Scientist: What is the target, and where does the binder sit?

Colleague: It is a DUF2750 domain-containing protein from Gammaproteobacteria. The binder, a nanobody, is modelled against strands, acidic loops and a neighbouring helical surface. All structures and binding outcomes here are computed rather than measured.

Scientist: I number each chain sequentially, without an antibody scheme.

The target is: MTNELSTDQRVALLVAPDAERLTYFVEKVKESKEVWSLSNEEGYVMVETDDGDCVMVWPDAEFAAQWAVDEWDDCEPVGIALEEFQSTWIPSLEKDEITLAVFPNIEDEGRLTSASELKVLLEG

The starting nanobody is: EVQLVESGGGLVQPGGSLTLSCAASGFPIIFISMAWYRQAPGKKRELVAGISFLGRTKYMDSVKGRFTISRDNAKNSVYLQMNSLRAEDTAVYYCAAKSAFFRRGEGGELYWGQGTLVTVSS

Backbone model:
């Protein structure tokens, strides 16, 4: 059973370095079997970075919901089963060279991780 | 580069039924929203039915209750079941798709199939 994070624990993660947030993301997703992103009726959110397009992912819905503000206030968290993420999302993102922004907080994009790299981390 | 191939069109009597199929390739169907449009001679192309990347459906008023859009993720295909067909349903039917990935400030481009003719006539 997954323990709920306290408010203090959530704040600590949000201010943690991106490498620590990546580690938490991988551990939490393997436990919960869910990956979270953002969507609206247009589709899944994709963000343009200096290095190309990326898709944002979070370890739970509450973290994803914090990004649904300002220009993204018409978006909501969308859950993706880990099996679907590994079997369909990862190969498609690899093919199109789309990266993942893993566990961004409101003030930065998070760790940009290739689909290939995340695939390996999730398979461990 | 999504490619769409329609099939299932033909000649049918009023009150009859047809099932249209649209096979998508080049992209998993879970990453696209799909729709059927139709165009009768001398008329503008109009939306008939749509199914979002999440599976939510919508229909134009004149076909609601008679047409059903559905998808089969394993076959990467979308279907339009057309029942109680009327002469006014005669048109070329087009499958259309757009990416379910979007960036703020960009309009999505529709990808189109070649069309399949449906004729409802006595």
């Amino acid at each position: 059973m997954t323990n709920e994070l306290s408010t203090d624990q959530r704040v600590a993660l949000l201010v943690a370095p991106d490498a620590e947030r990546l580690t938490y993301f991988v551990e939490k997703v393997k436990e919960s079997k869910e990956v979270w992103s953002l969507s609206n009726e247009e589709g899944y959110v994709m963000v343009e970075t200096d290095d190309g397009d990326c898709v944002m992912v979070w370890p739970d819905a509450e973290f994803a919901a914090q990004w649904a503000v300002d220009e993204w206030d018409d978006c909501e968290p969308v859950g993706i089963a880990l099996e679907e993420f590994q079997s369909t999302w990862i190969p498609s993102l690899e093919k199109d060279e789309i990266t993942l922004a893993v566990f961004p907080n409101i003030e930065d994009e998070g760790r940009l991780t290739s689909a290939s790299e995340l695939k390996v981390l999730l398979e461990g | 580069e999504v490619q769409l191939v329609e099939s299932g069109g033909g000649l049918v009597q009023p009150g009859g039924s047809l099932t249209l199929s649209c096979a998508a390739s080049g992209f998993p169907i879970i990453f696209i929203s799909m729709a059927w449009y139709r165009q009768a001679p001398g008329k503008k192309r109009e939306l008939v039915a749509g199914i979002s990347f999440l599976g939510r459906t919508k229909y134009m008023d004149s076909v609601k209750g008679r047409f059903t859009i559905s998808r089969d993720n394993a076959k990467n295909s979308v279907y339009l079941q057309m029942n109680s067909l009327r002469a006014e349903d005669t048109a070329v039917y087009y499958c259309a798709a757009k990416s379910a990935f979007f960036r703020r400030g960009e309009g999505g481009e529709l990808y189109w199939g070649q069309g399949t003719l449906v004729t409802v006539s006595s």

What is the effect on binding of F31L, in the binder's CDR1?

Colleague: Positive, by prediction, so this variant becomes the current lead. Phenylalanine lies against target T88, W89 and S92; leucine trades S92 for Y44. Binder F27, F101 and R103 also gain contact with target S92, L93 and E48, respectively. The smaller side chain may let the surrounding loops settle closer.

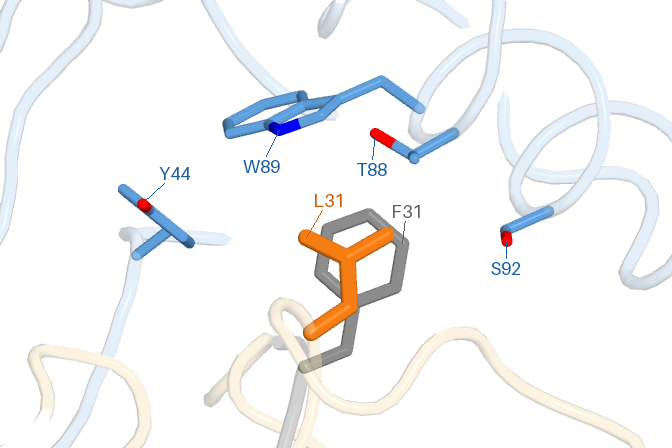
F31L beside target Y44, T88, W89 and S92, with the old side chain gray, the new orange and target residues blue. In every panel, a dashed line is a polar contact in that particular model; some don't hold up in repeat predictions, and the text doesn't count them.

Scientist: Do F102P and R104L together, in CDR3, help or hurt?

Colleague: They hurt predicted binding badly. Binder F102 makes backbone hydrogen bonds with target Y44 and M46, while binder R104 meets target E71 and W72 and forms a salt bridge with D74. The variant cannot be placed reliably. Proline lacks a backbone NH and leucine lacks charge, so either could be responsible.

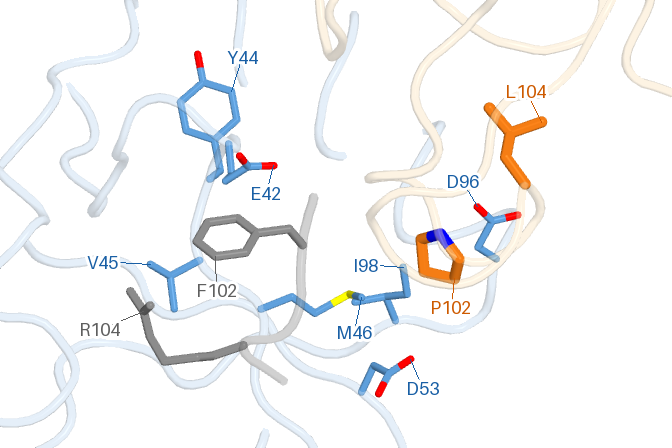
F102P and R104L laid onto the earlier pose, with target Y44, V45, M46 and D53.

Scientist: Would you expect L54I, in CDR2, to destabilise the complex?

Colleague: No, predicted stability stays about the same, and leucine remains. It only grazes target Y44, and isoleucine has no consistent contact, so there seems little to lose.

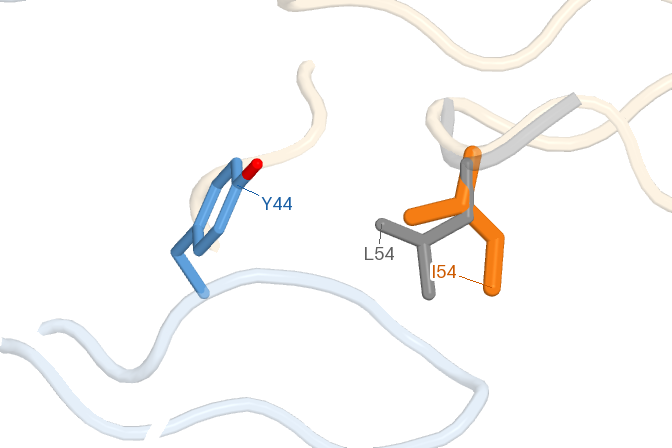
L54I with target Y44.

Scientist: What is the effect of F101I, in CDR3?

Colleague: Strongly negative in the prediction. Binder F101 nestles among target Y44, M46, V55, W89 and L93, whereas the variant has no dependable placement. A shorter, branched side chain probably cannot fill that hydrophobic pocket as the ring does.

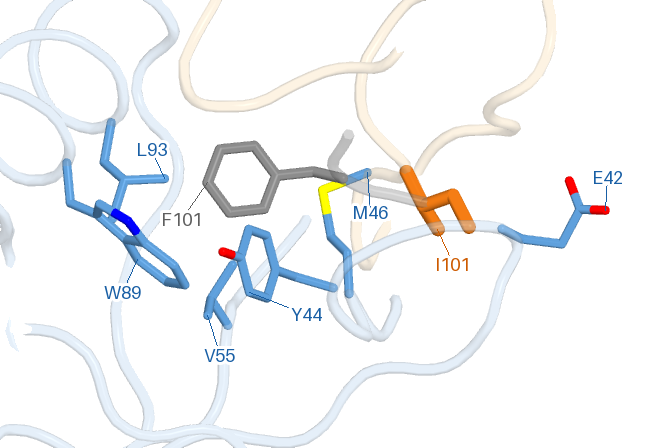
F101I laid onto the earlier pose, with target Y44, M46, V55, W89 and L93.

Scientist: Does G26D, in CDR1, help or hurt?

Colleague: Neither, as modelled, so glycine stays. Both residues hydrogen-bond to target K95 through their backbone, and the added negative charge forms no salt bridge with that lysine.

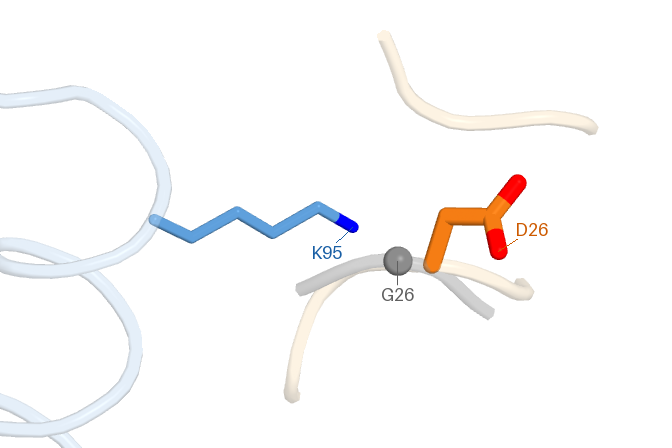
G26D with target K95.

Scientist: Would L54Y in CDR2, with A100V in CDR3, destabilise the complex?

Colleague: Yes, it is predicted to be far less stable. Binder L54 brushes target Y44, while binder A100 lies against it and pairs with its backbone. No trustworthy pose emerges for the variant. Extra bulk may crowd this strand, but neither substitution can be singled out.

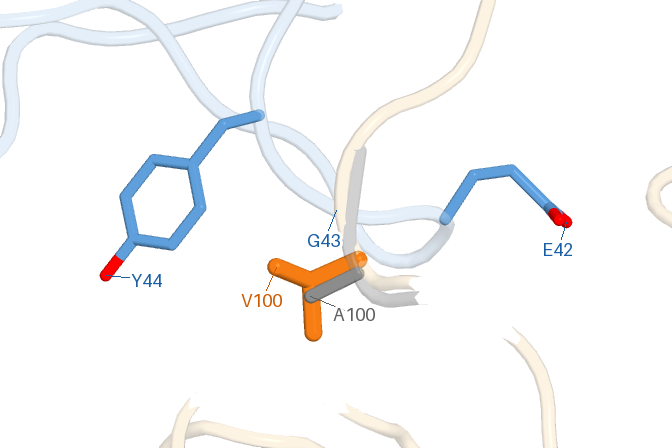
A100V with target E42, G43 and Y44.

Scientist: What does F101L do to binding?

Colleague: The predicted effect is strongly negative. The ring's contacts, spanning the target's strands and helix, give way to an uncertain pose. Leucine fares like isoleucine, suggesting that hydrophobicity alone is insufficient and that the pocket favors a broad, flat ring.

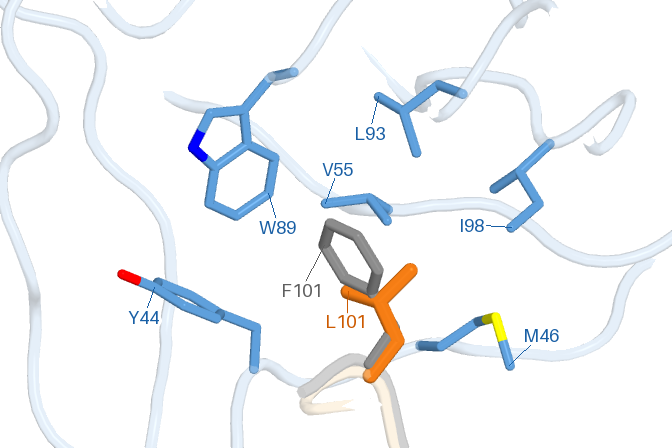
F101L with target Y44, M46, V55, W89, L93 and I98.

Scientist: Does G26N help or hurt?

Colleague: Neither, by prediction, and the current lead still carries only F31L. The backbone hydrogen bond to target K95 persists, as with aspartate, which may explain why the side chain matters little.

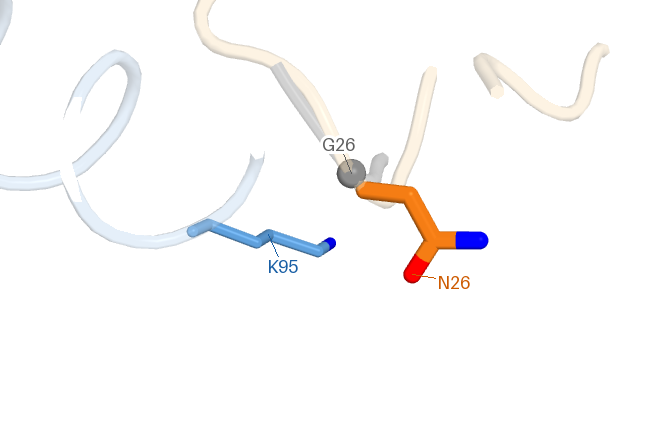
G26N with target K95.

Scientist: Would you expect S52N, in CDR2, to destabilise the complex?

Colleague: No, I expect it to be stabilised, and S52N joins the current lead. Serine has no lasting contact, while the longer asparagine just reaches target E41. Binder R103 also stops packing against target E48. These small shifts do not clearly explain the gain.

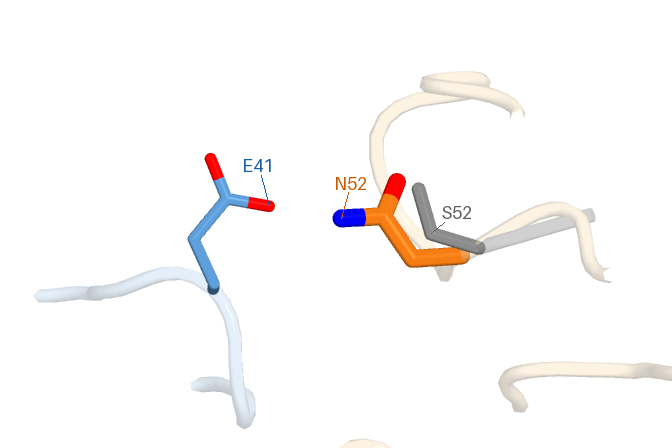
S52N with target E41.

Scientist: What is the effect of P28L, in CDR1?

Colleague: Sharply negative, as computed. Both residues rest against target T88, so the contacts do not explain it. Proline's rigidity may hold the loop in a useful shape.

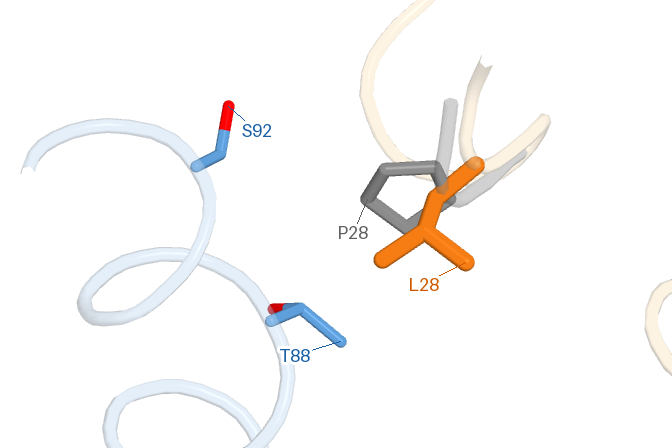
P28L with target T88 and S92.

Scientist: Does F53N, in CDR2, help or hurt?

Colleague: Neither in the prediction, so it is not kept. Asparagine retains phenylalanine's contacts with target G43 and Y44 and turns the S39 contact into a hydrogen bond. Binder N52 bonds to the target's E41 backbone and binder L54 reaches target S39 and V78, but binder A100 loses its packing against target Y44. The gains may merely offset the missing ring.

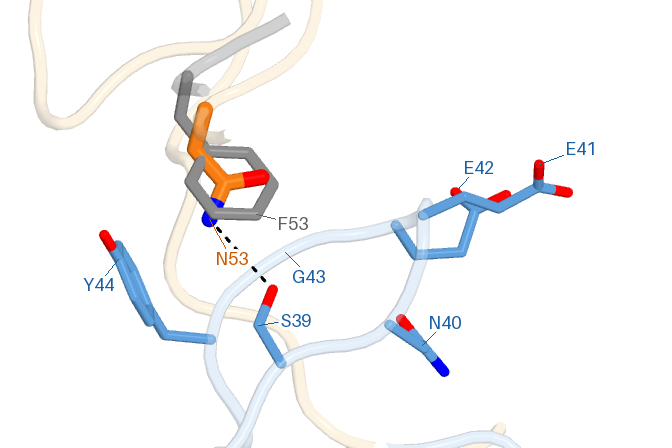
F53N with target S39 through Y44.

Scientist: Would F53H destabilise the complex?

Colleague: No, it is predicted to stabilise it, and it enters the current lead. Histidine also adds a hydrogen bond to target S39 while staying against G43 and Y44. Binder N52 again bonds to the target's E41 backbone, binder L54 meets target V78, and binder A100 loses the same packing. In addition, binder R56 gains a salt bridge with target E76. Since asparagine makes the hydrogen bond without improving matters, the advantage may come from retaining a ring or from that salt bridge.

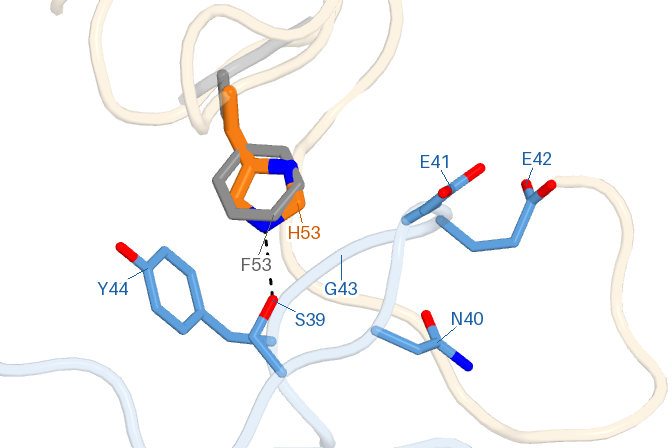
F53H with target S39 through Y44.

Scientist: What is the effect of P28N in CDR1 with R103F in CDR3?

Colleague: Negative, as modelled. Asparagine keeps proline's contact with target T88. Phenylalanine lies along target M46, V47, E48 and D53 but gives up arginine's salt bridges to E48 and D53. Either the lost charge or the lost proline could account for the decline.

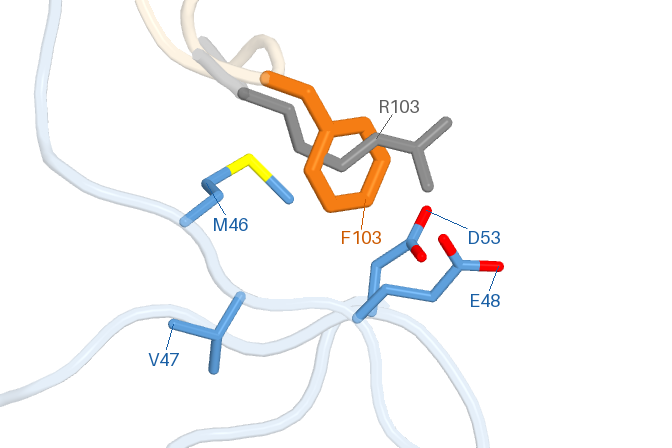
R103F with target M46, V47, E48 and D53.

Scientist: Does F102Y help or hurt?

Colleague: Neither, by prediction, so phenylalanine stays. Tyrosine loses packing with target N40, Y44 and V45, but still touches E42 and G43 and preserves the backbone bonds to Y44 and M46. That pairing may matter more than the ring's exact fit.

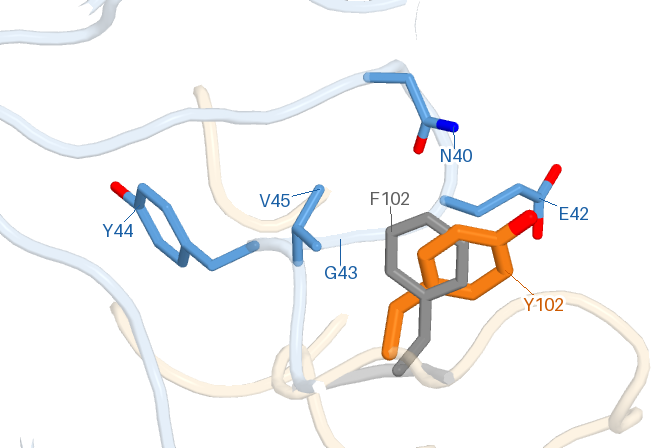
F102Y with target N40, E42, G43, Y44 and V45.

Scientist: Would S33N in CDR1, with R103K in CDR3, destabilise the complex?

Colleague: No, the modelled complex is more stable, and both join the current lead. Serine only skims target E42, whereas asparagine hydrogen-bonds to its backbone. Lysine keeps arginine's contact with target M46 and its salt bridges to E48 and D53. The gain comes even though binder K98 loses its salt bridge with target E42 and binder E106 approaches the like-charged target E48. A new hydrogen bond with the positive charge preserved could explain it, but neither substitution is tested alone.

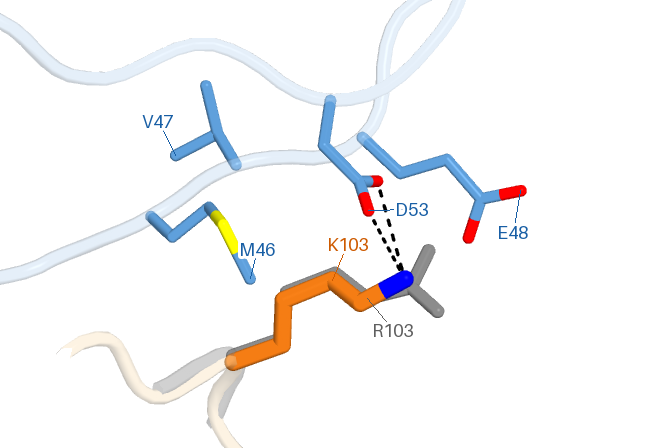
R103K with target M46, V47, E48 and D53.

Scientist: What is the effect of L31I in CDR1 with R56K in CDR2?

Colleague: Negative for predicted binding. Isoleucine keeps target W89 but loses leucine's contacts with Y44 and T88. Lysine keeps arginine's salt bridge to target E41 but not to E76, and binder N52 loses a hydrogen bond to target E41. Altered branching, shorter reach or both may be responsible.

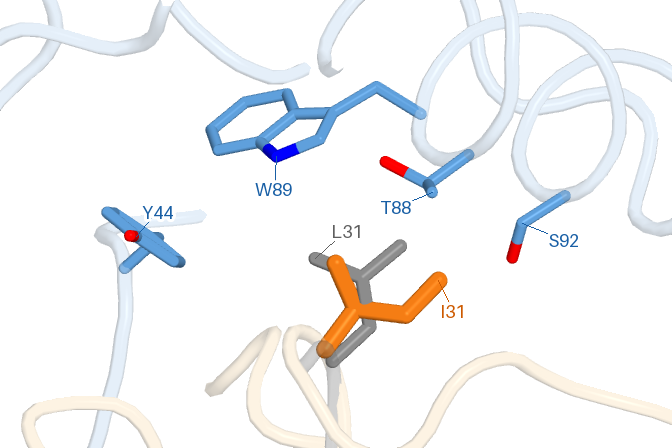
L31I with target Y44, T88, W89 and S92.

Scientist: Do F27I and I30L, both in CDR1, help or hurt?

Colleague: Neither, as computed, and they are not kept. Binder position 27 goes from resting on target S92 to grazing it, and position 30 keeps target E84 but loses T88. These helix contacts appear to tolerate some loosening.

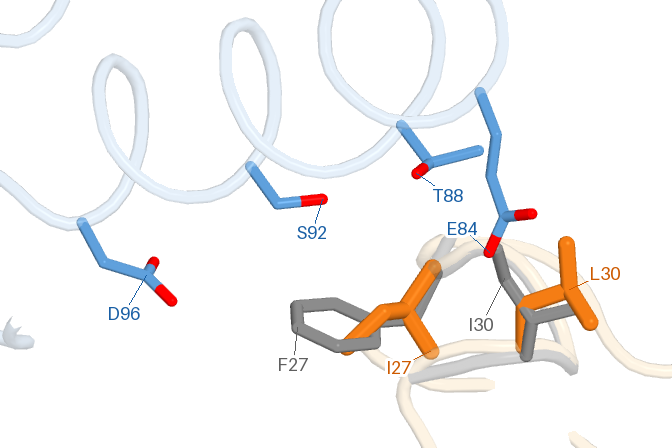
F27I and I30L with target E84, T88, S92 and D96.

Scientist: Which design ranks best overall?

Colleague: The one carrying F31L, S33N, S52N, F53H and R103K. Its predicted binding is far better than the start's, and its interface is modelled with confidence.

Its sequence is: EVQLVESGGGLVQPGGSLTLSCAASGFPIILINMAWYRQAPGKKRELVAGINHLGRTKYMDSVKGRFTISRDNAKNSVYLQMNSLRAEDTAVYYCAAKSAFFKRGEGGELYWGQGTLVTVSS

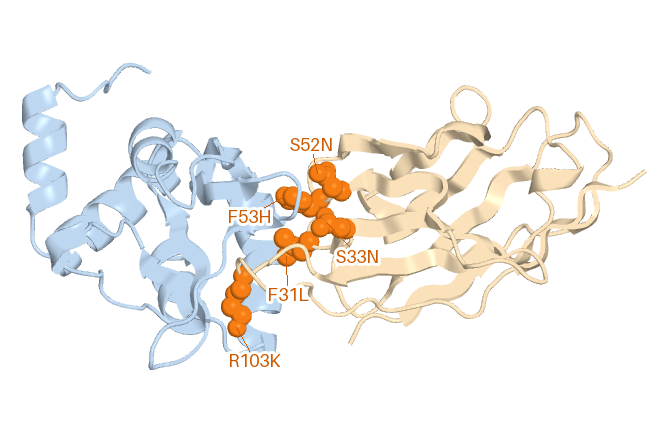
The whole final complex, with the target pale blue, the binder pale orange and side chains that differ from the start as orange spheres.

Scientist: So what does this target want from a binder?

Colleague: The predictions favor a CDR3 that pairs its backbone with target Y44 and M46 through binder A100 and an aromatic residue at 102, with F101 filling the hydrophobic pocket. Against the target helix, they favor proline at binder position 28 and leucine at 31. Along target S39 to E42, they favor hydrogen-bonding side chains: binder N52, H53 and possibly N33. Positive charges at binder positions 56, 103 and 104 appear to suit the surrounding acidic residues, though that evidence comes from paired substitutions.

Binder positions 26, 27, 30 and 54 tolerate modest changes. The predictions argue against aliphatic replacements for F101 or leucine at 28 and, less certainly, against proline at 102, extra bulk beside target Y44 and removing CDR3's positive charges.